# Substitution Analysis of a Minibinder for an Acidisoma Lipoyl-Binding Domain

The starting design is a helical minibinder of 85 residues that lies against its target mainly through helix 2, with support from helices 1 and 4. The target is a lipoyl-binding domain-containing protein from Acidisoma, and the sequence used may represent one domain of it. Every structure and binding effect described here is predicted by computation rather than measured.

Target sequence: MDIELVMPVLGEEMEEGQMRTWVKSEGDAVEQGEVIAIISTPKLDMDLECPATGFLKTILVDEDETAAIGAVLAIIETEDEDDAEREAPEQDDEA

Starting design: SERRRRQRLLRQYLSPGYQEWMFRQNLQYNFFLMNQAARRGEIPGLPVFRSYEEFMRSPEFQRRHEAFQRLMREFIEEARREAAQ

Structure prediction before any mutation:
């Protein structure tokens, strides 16, 4: 299952951020919570953590490029492909 | 297709695990910003938190969580409108 890593909503007035450094390369194994990149905002740089365990499949935004909030930065390939939904035990109704 | 991609992305945003990840990024960023501003005296009444654990036990953490939840709802509503196109 592919998980899209997006530029996160970090601040109330933030419209975009800059990809400063990729710590991982395409093909690398990644773990949920592991730092995989550094992003830059006008106020500070921050570590960007991986949202899922798997492999860094594709990088879509290279170093020194900017991306809007919600833009896909990379694709993480996970091992949980046979589970169409992997969500909390709440009432998640898929359409 | 573009429609299929938008639908997949919307489903991801509705996932509680993904929302928790996004909250974690938001929280870490704002924790550092708030402490920086508090040390400089730029926000009246904002304490300097000595650790992330101290922050998480404070009323400020609850306020950040609630603010993020409102922002996330608005973000999801926009994504729903786009996915319906």
């Amino acid at each position: 299952m592919d998980i899209e890593l997006v530029m996160p909503v970090l601040g109330e007035e933030m419209e975009e951020g800059q990809m400063r450094t990729w710590v991982k390369s395409e093909g690398d194994a990644v773990e949920q919570g592991e730092v995989i990149a550094i992003i830059s905002t006008p106020k500070l740089d921050m570590d960007l953590e991986c949202p899922a365990t798997g492999f860094l499949k594709t990088i879509l935004v290279d170093e020194d490029e900017t991306a809007a909030i919600g833009a896909v930065l990379a694709i993480i390939e996970t091992e949980d492909e046979d589970d169409a939904e992997r969500e909390a035990p709440e009432q998640d109704d898929e359409a | 297709s573009e429609r299929r991609r938008r639908q997949r992305l919307l489903r991801q945003y509705l996932s509680p695990g993904y929302q928790e990840w996004m909250f974690r990024q938001n929280l870490q960023y704002n924790f550092f910003l708030m402490n920086q501003a508090a040390r400089r005296g730029e926000i009246p009444g904002l304490p300097v938190f000595r650790s992330y654990e101290e922050f998480m036990r404070s009323p400020e953490f609850q306020r950040r969580h609630e603010a993020f939840q409102r922002l996330m709802r608005e973000f999801i509503e926009e994504a729903r409108r786009e996915a319906a196109q």

On binder helix 1, L9, Q12 and Y13 meet the target strand that carries I3, E4 and V6. Helix 2 continues across the surface, with Y18, W21, Q25 and N26 hydrogen-bonding to the target backbone and R24 forming a salt bridge with target E49. Further along, binder Y29 and L33 settle around target L44. From helix 4, binder L71 and F75 rest against target V9, in the loop that follows the first strand.

Each mutant carries one substitution and is compared with the current lead, the best design up to that point. Initially this is the starting design.

## 1. R5→Y

The first mutant places tyrosine at R5 in binder helix 1, where the arginine only grazes target E4 and V72. By the model, it is less likely to bind than the starting design, which remains the current lead. The tyrosine does form a hydrogen bond to target E4, so the contacts do not explain the decline.

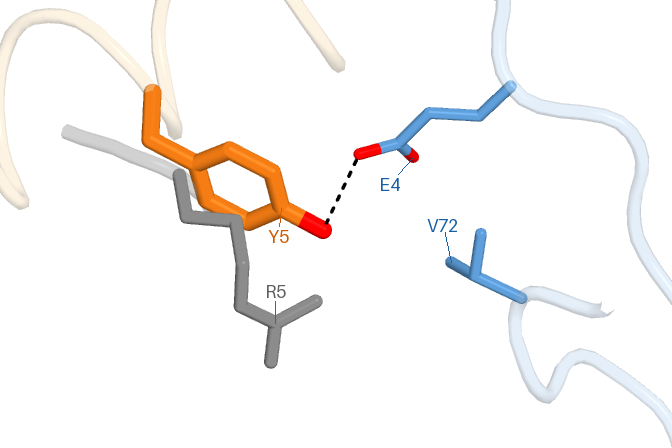
Binder R5→Y beside target E4 and V72, with the old side chain in gray, the new one in orange and target residues in blue. The close-ups each come from a single predicted structure, whose polar contacts are dashed; the text follows the consensus of the predictions, so the two can differ.

## 2. R24→K

Binder R24, in helix 2, lies against target E49 and forms a salt bridge with it. Exchanging it for lysine leaves the predicted likelihood of binding about the same, and the substitution is not kept. Lysine preserves both interactions, although binder Q25 loses its hydrogen bond to the E49 side chain. Either positively charged residue seems able to partner this glutamate.

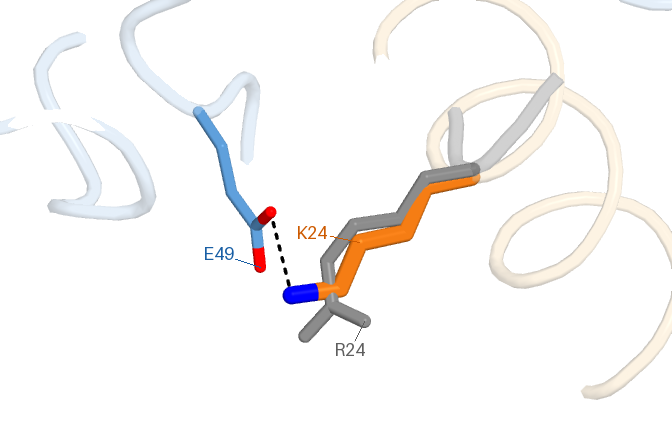
Binder R24→K with target E49.

## 3. F68→Y

This substitution adds a hydroxyl to binder F68, a helix 4 residue with no persistent target contact in the starting design. The model finds the mutant less likely to bind, so phenylalanine stays. Tyrosine makes no lasting contact either, while packing is lost between binder M22 and target V9 and between binder R24 and target E49. The polar hydroxyl may disturb how helices 2 and 4 fit together, affecting the interface indirectly.

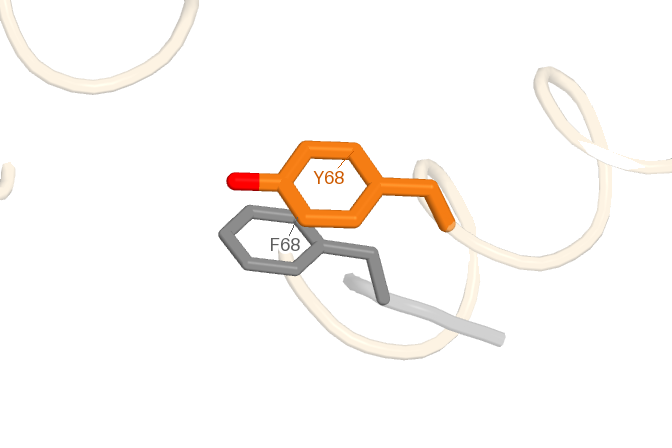
Binder F68→Y, with no target residue near enough to be drawn.

## 4. G17→E

Glutamate replaces binder G17, which sits in helix 2 without engaging the target. The mutant is computed to be about as likely to bind as the current lead, which is retained. The new side chain also stays clear of the target. Binder R24 again loses its packing against target E49, suggesting that this contact matters little by itself.

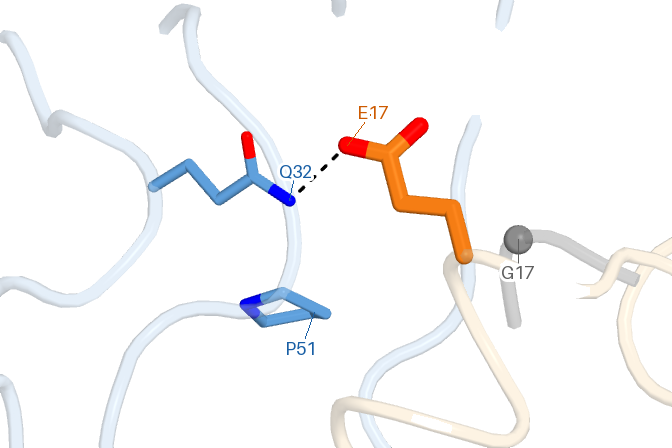
Binder G17→E with target Q32 and P51.

## 5. R11→M

In helix 1, binder R11 has no regular partner on the target and is changed to methionine. Predicted binding is essentially unchanged, and the current lead stands. Methionine finds no partner either, and the packing of binder R24 against target E49 lapses. Although the target is acidic, a positive charge at this position appears dispensable.

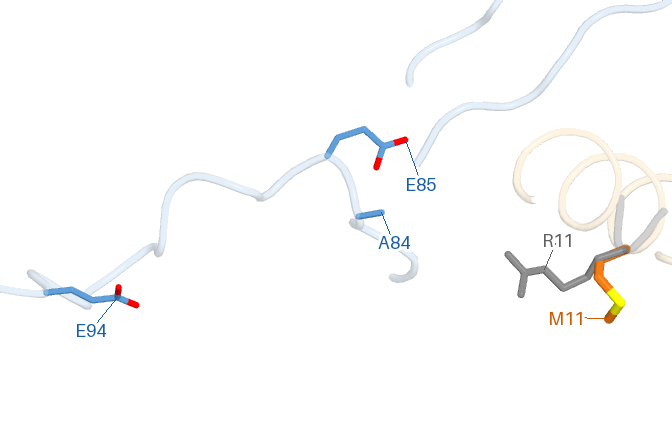
Binder R11→M with target A84, E85 and E94.

## 6. Y29→T

Threonine takes the place of binder Y29, a helix 2 residue that nestles among target L10, T41, L44 and M46 and hydrogen-bonds to T41. This mutant is far less likely to bind, by the model, and is discarded. It cannot be placed reliably on the target, so no new contacts can be described. Threonine is probably too short to cover this largely hydrophobic patch or to put its hydroxyl where tyrosine does, and its branched side chain is also less suited to a helix.

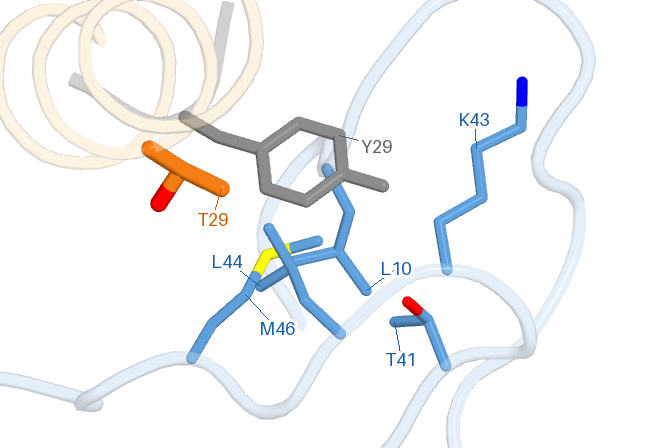
Binder Y29→T among target L10, T41, K43, L44 and M46.

## 7. P16→W

Binder P16, early in helix 2, makes no sustained contact with the target. With tryptophan in its place, the modelled likelihood of binding falls sharply, and proline is kept. The tryptophan does not engage the target, but the interface shifts elsewhere. Binder W21 gains contact with target V6, while binder R24 loses its packing and Q25 its side-chain hydrogen bond to target E49, and binder L71 leaves target V9. One interpretation is that proline fixes the start of helix 2 and so helps to align the binding surface.

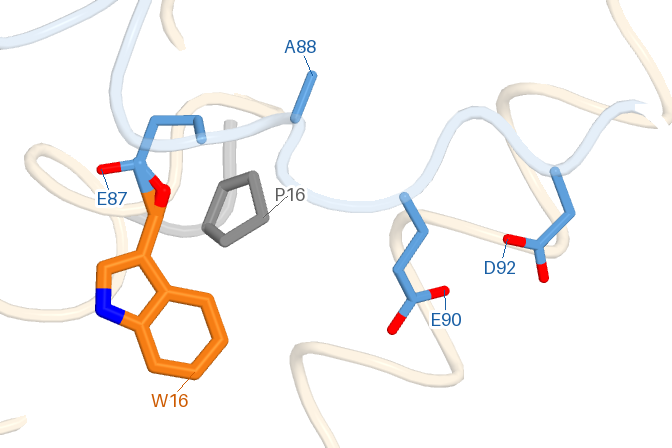
Binder P16→W with target E87, A88, E90 and D92.

## 8. L14→H

Histidine is introduced at binder L14, a helix 1 position outside the interface. The model sees little difference in the likelihood of binding, and the current lead is unchanged. No contacts are gained or lost, consistent with a site that tolerates a more polar residue.

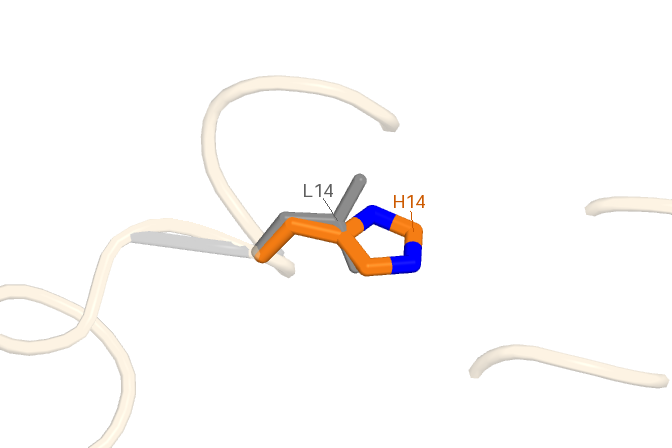
Binder L14→H, with no target residue close enough to show.

## 9. I43→L

Binder I43 lies in a loop, has no stable contact with the target, and is replaced by its isomer leucine. The two designs are predicted to be about equally likely to bind, so isoleucine remains. The contacts stay as they are, as might be expected of a conservative substitution away from the binding surface.

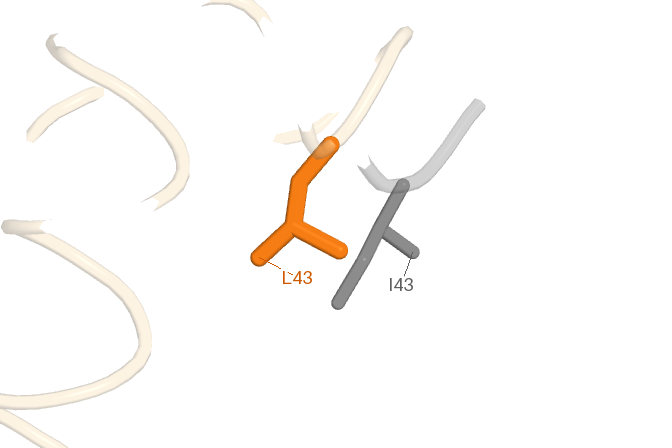
Binder I43→L, with no target residue within drawing range.

## 10. Q12→S

Serine replaces binder Q12, which extends from helix 1 to lie against target I3 and E4 and hydrogen-bond to the E4 backbone. Binding becomes much less likely in the model, and the mutant is set aside. No dependable arrangement of the complex emerges. Serine can also form hydrogen bonds, but it probably lacks the length to reach the target strand and pack along it.

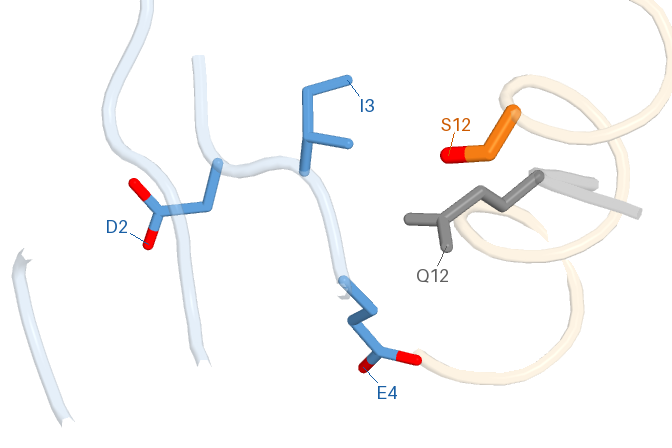
Binder Q12→S beside target D2, I3 and E4.

## 11. F32→N

Binder F32, in helix 2, only brushes target L44 and is changed to asparagine. By the model, this mutant is more likely to bind, and it becomes the current lead.

Asparagine has the same marginal contact with L44, and the differences lie elsewhere. Binder Q28 trades its hydrogen bond to target E49 for one to the backbone of target D47. Binder W21 gains packing against target V6 and binder A67 against target E12, while binder R24 loses its packing against E49. Removing a bulky, little-used ring may let the binder settle more favorably on the target.

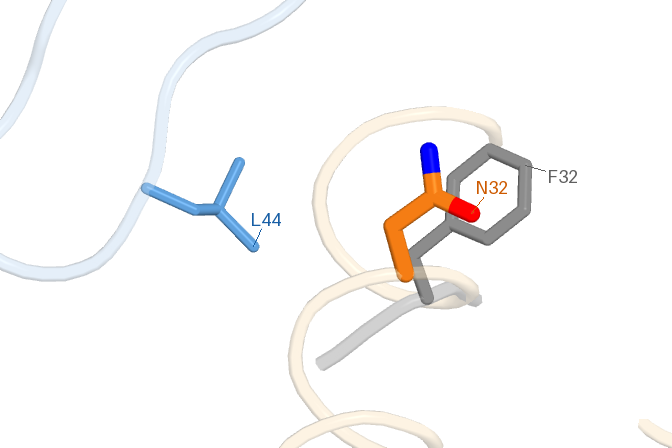
Binder F32→N with target L44.

## 12. Q28→R

In the current lead, which now carries N32, binder Q28 hydrogen-bonds from helix 2 to the backbone of target D47. Substituting arginine gives a mutant predicted to be far less likely to bind, so glutamine is retained. Arginine lies against target M46 and forms a salt bridge with target E49, and binder Q25 gains contact with target L48. However, the D47 bond disappears, as does the packing of binder A67 against target E12 and binder M72 against target V9. The longer side chain may shift the binder enough to loosen helix 4, a cost that the new salt bridge apparently cannot offset.

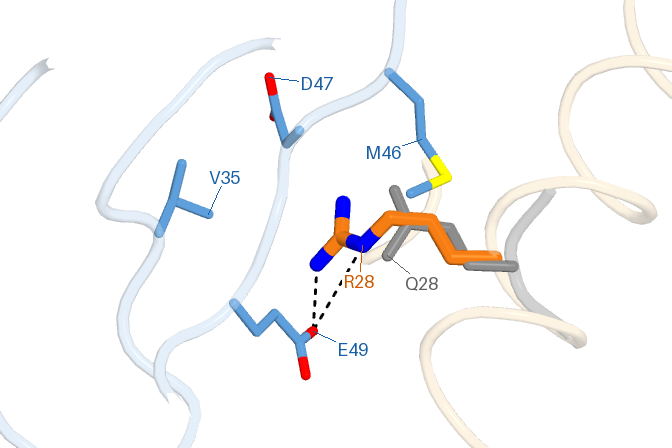
Binder Q28→R with target V35, M46, D47 and E49.

## 13. R4→F

Phenylalanine replaces binder R4, a helix 1 residue with no consistent target contact at this stage. The computed likelihood of binding hardly moves, and the substitution is not carried forward. The ring meets target E87, while binder M72 loses contact with target V9. E87 belongs to the target's acidic tail, which is probably flexible and may offer little to an aromatic group.

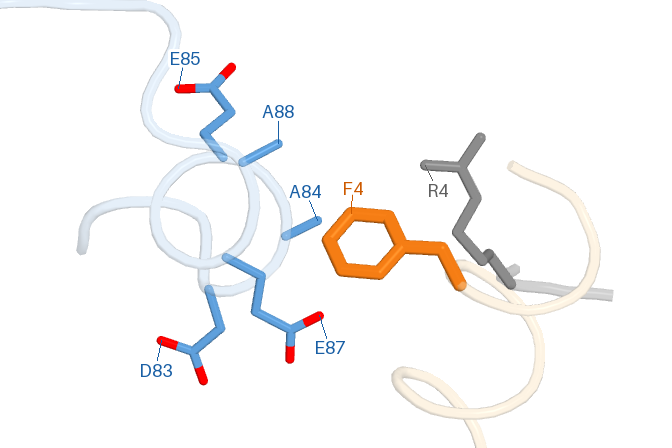
Binder R4→F with target D83, A84, E85, E87 and A88.

## 14. R11→Q

Binder R11 in helix 1, still without a steady partner, is this time changed to glutamine. The model rates the mutant about level with the current lead, which stays in place, and the contacts do not change. Together with the methionine mutant, this suggests that position 11 accepts charged, polar and nonpolar side chains alike.

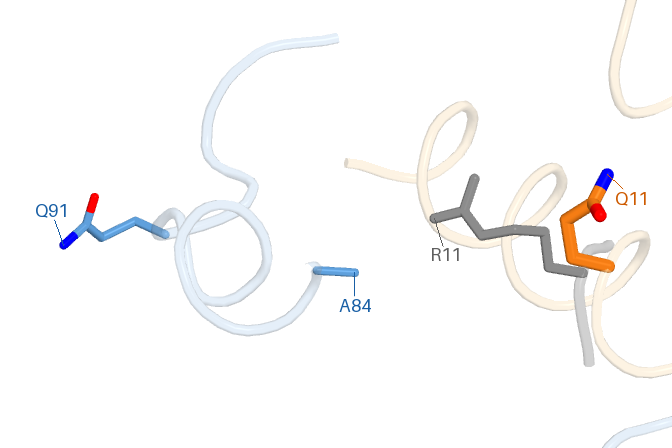
Binder R11→Q with target A84 and Q91.

## 15. R5→Y

Tyrosine is again placed at binder position 5, now in the N32 background, where the helix 1 arginine has no lasting target contact. The mutant is far more likely to bind, by the model, and takes over as the current lead. Y5 both hydrogen-bonds to target E4 and lies against it, and binder R8 gains a salt bridge with the same glutamate.

In the first mutant, this substitution gives the hydrogen bond without those other gains and is unfavorable. The two backgrounds differ only by F32→N, so the value of tyrosine appears to depend on that distant substitution, perhaps through a small change in how helix 1 approaches the target.

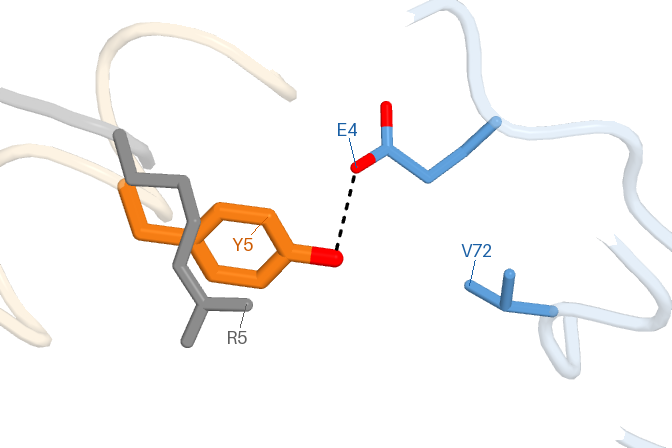
Binder R5→Y with target E4 and V72.

## 16. Y5→N

Asparagine now replaces binder Y5, which rests against target E4 and hydrogen-bonds to it. The predicted likelihood of binding drops steeply, and the current lead keeps its tyrosine. Asparagine holds no contact with the target, although binder W21 picks up packing against target L48. A polar group alone seems insufficient here, with the ring probably supplying both reach and a packing surface.

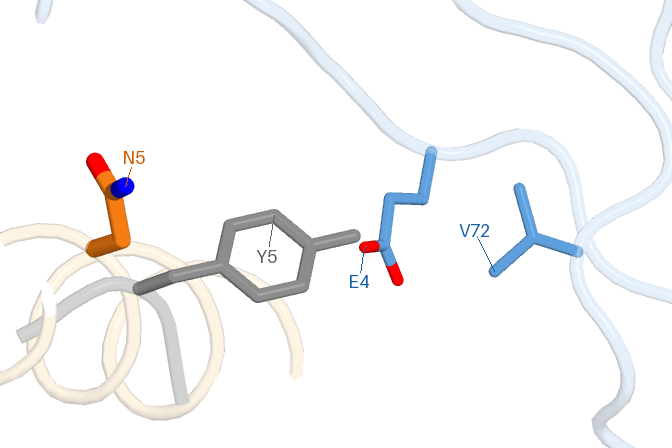
Binder Y5→N with target E4 and V72.

## 17. L71→F

Binder L71, in helix 4, sits against the target loop at V9, G11 and E12, and is exchanged for phenylalanine. The model judges this mutant less likely to bind, so leucine stays. The ring keeps V9 and reaches target I69, but gives up G11 and E12. Binder M22 and M72 both lose contact with V9, and binder Q28 switches its hydrogen bond from the target D47 backbone back to E49. The larger side chain plausibly crowds the loop and displaces its neighbors.

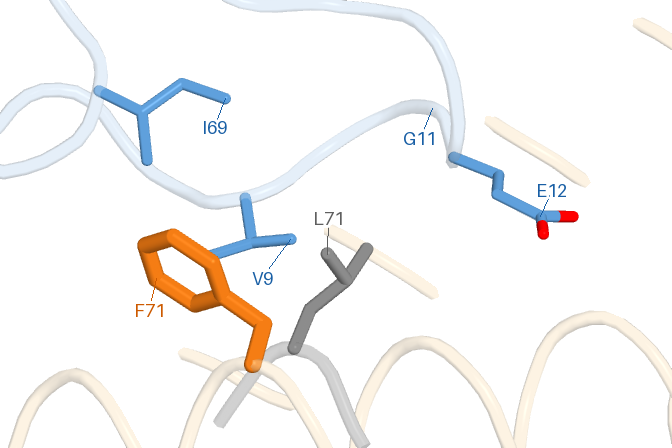
Binder L71→F with target V9, G11, E12 and I69.

## The final design and the target's preferences

The best design overall is mutant 15, which combines F32→N with R5→Y. By the model, it is far more likely to bind than the starting design, and its interface is predicted with confidence.

Final design: SERRYRQRLLRQYLSPGYQEWMFRQNLQYNFNLMNQAARRGEIPGLPVFRSYEEFMRSPEFQRRHEAFQRLMREFIEEARREAAQ

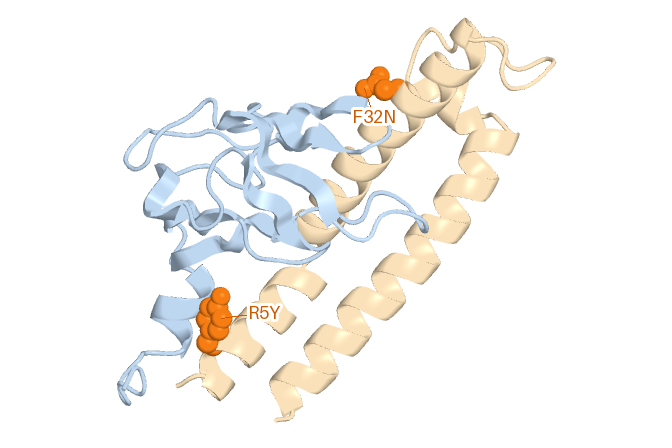
The whole final complex, with the target in pale blue, the binder in pale orange and the side chains changed by R5→Y and F32→N as orange spheres.

The predictions favor a binder that hydrogen-bonds to the target's exposed backbone while covering the hydrophobic side chains nearby. The clearest preferences are for a long polar side chain at binder position 12, where glutamine reaches the backbone of target E4, and for tyrosine at position 29, over target L10, T41, L44 and M46. Glutamine at position 28 suits the backbone of target D47, leucine at 71 fits the loop around target V9, and either arginine or lysine at 24 pairs with target E49. Binder Y18, W21, M22, Q25, N26 and N30 also carry the modelled interface, though no mutant tests them.

Toward the edges, the predictions favor asparagine over phenylalanine at binder position 32 and, in that background, tyrosine at position 5, which joins binder R8 around target E4. Binder positions 4, 11, 14, 17 and 43 tolerate the substitutions tried without benefiting from them. The predictions argue against shortening binder Y5, Q12 or Y29, against enlarging Q28 to arginine or L71 to phenylalanine, and against P16→W and F68→Y, which appear to unsettle the interface indirectly.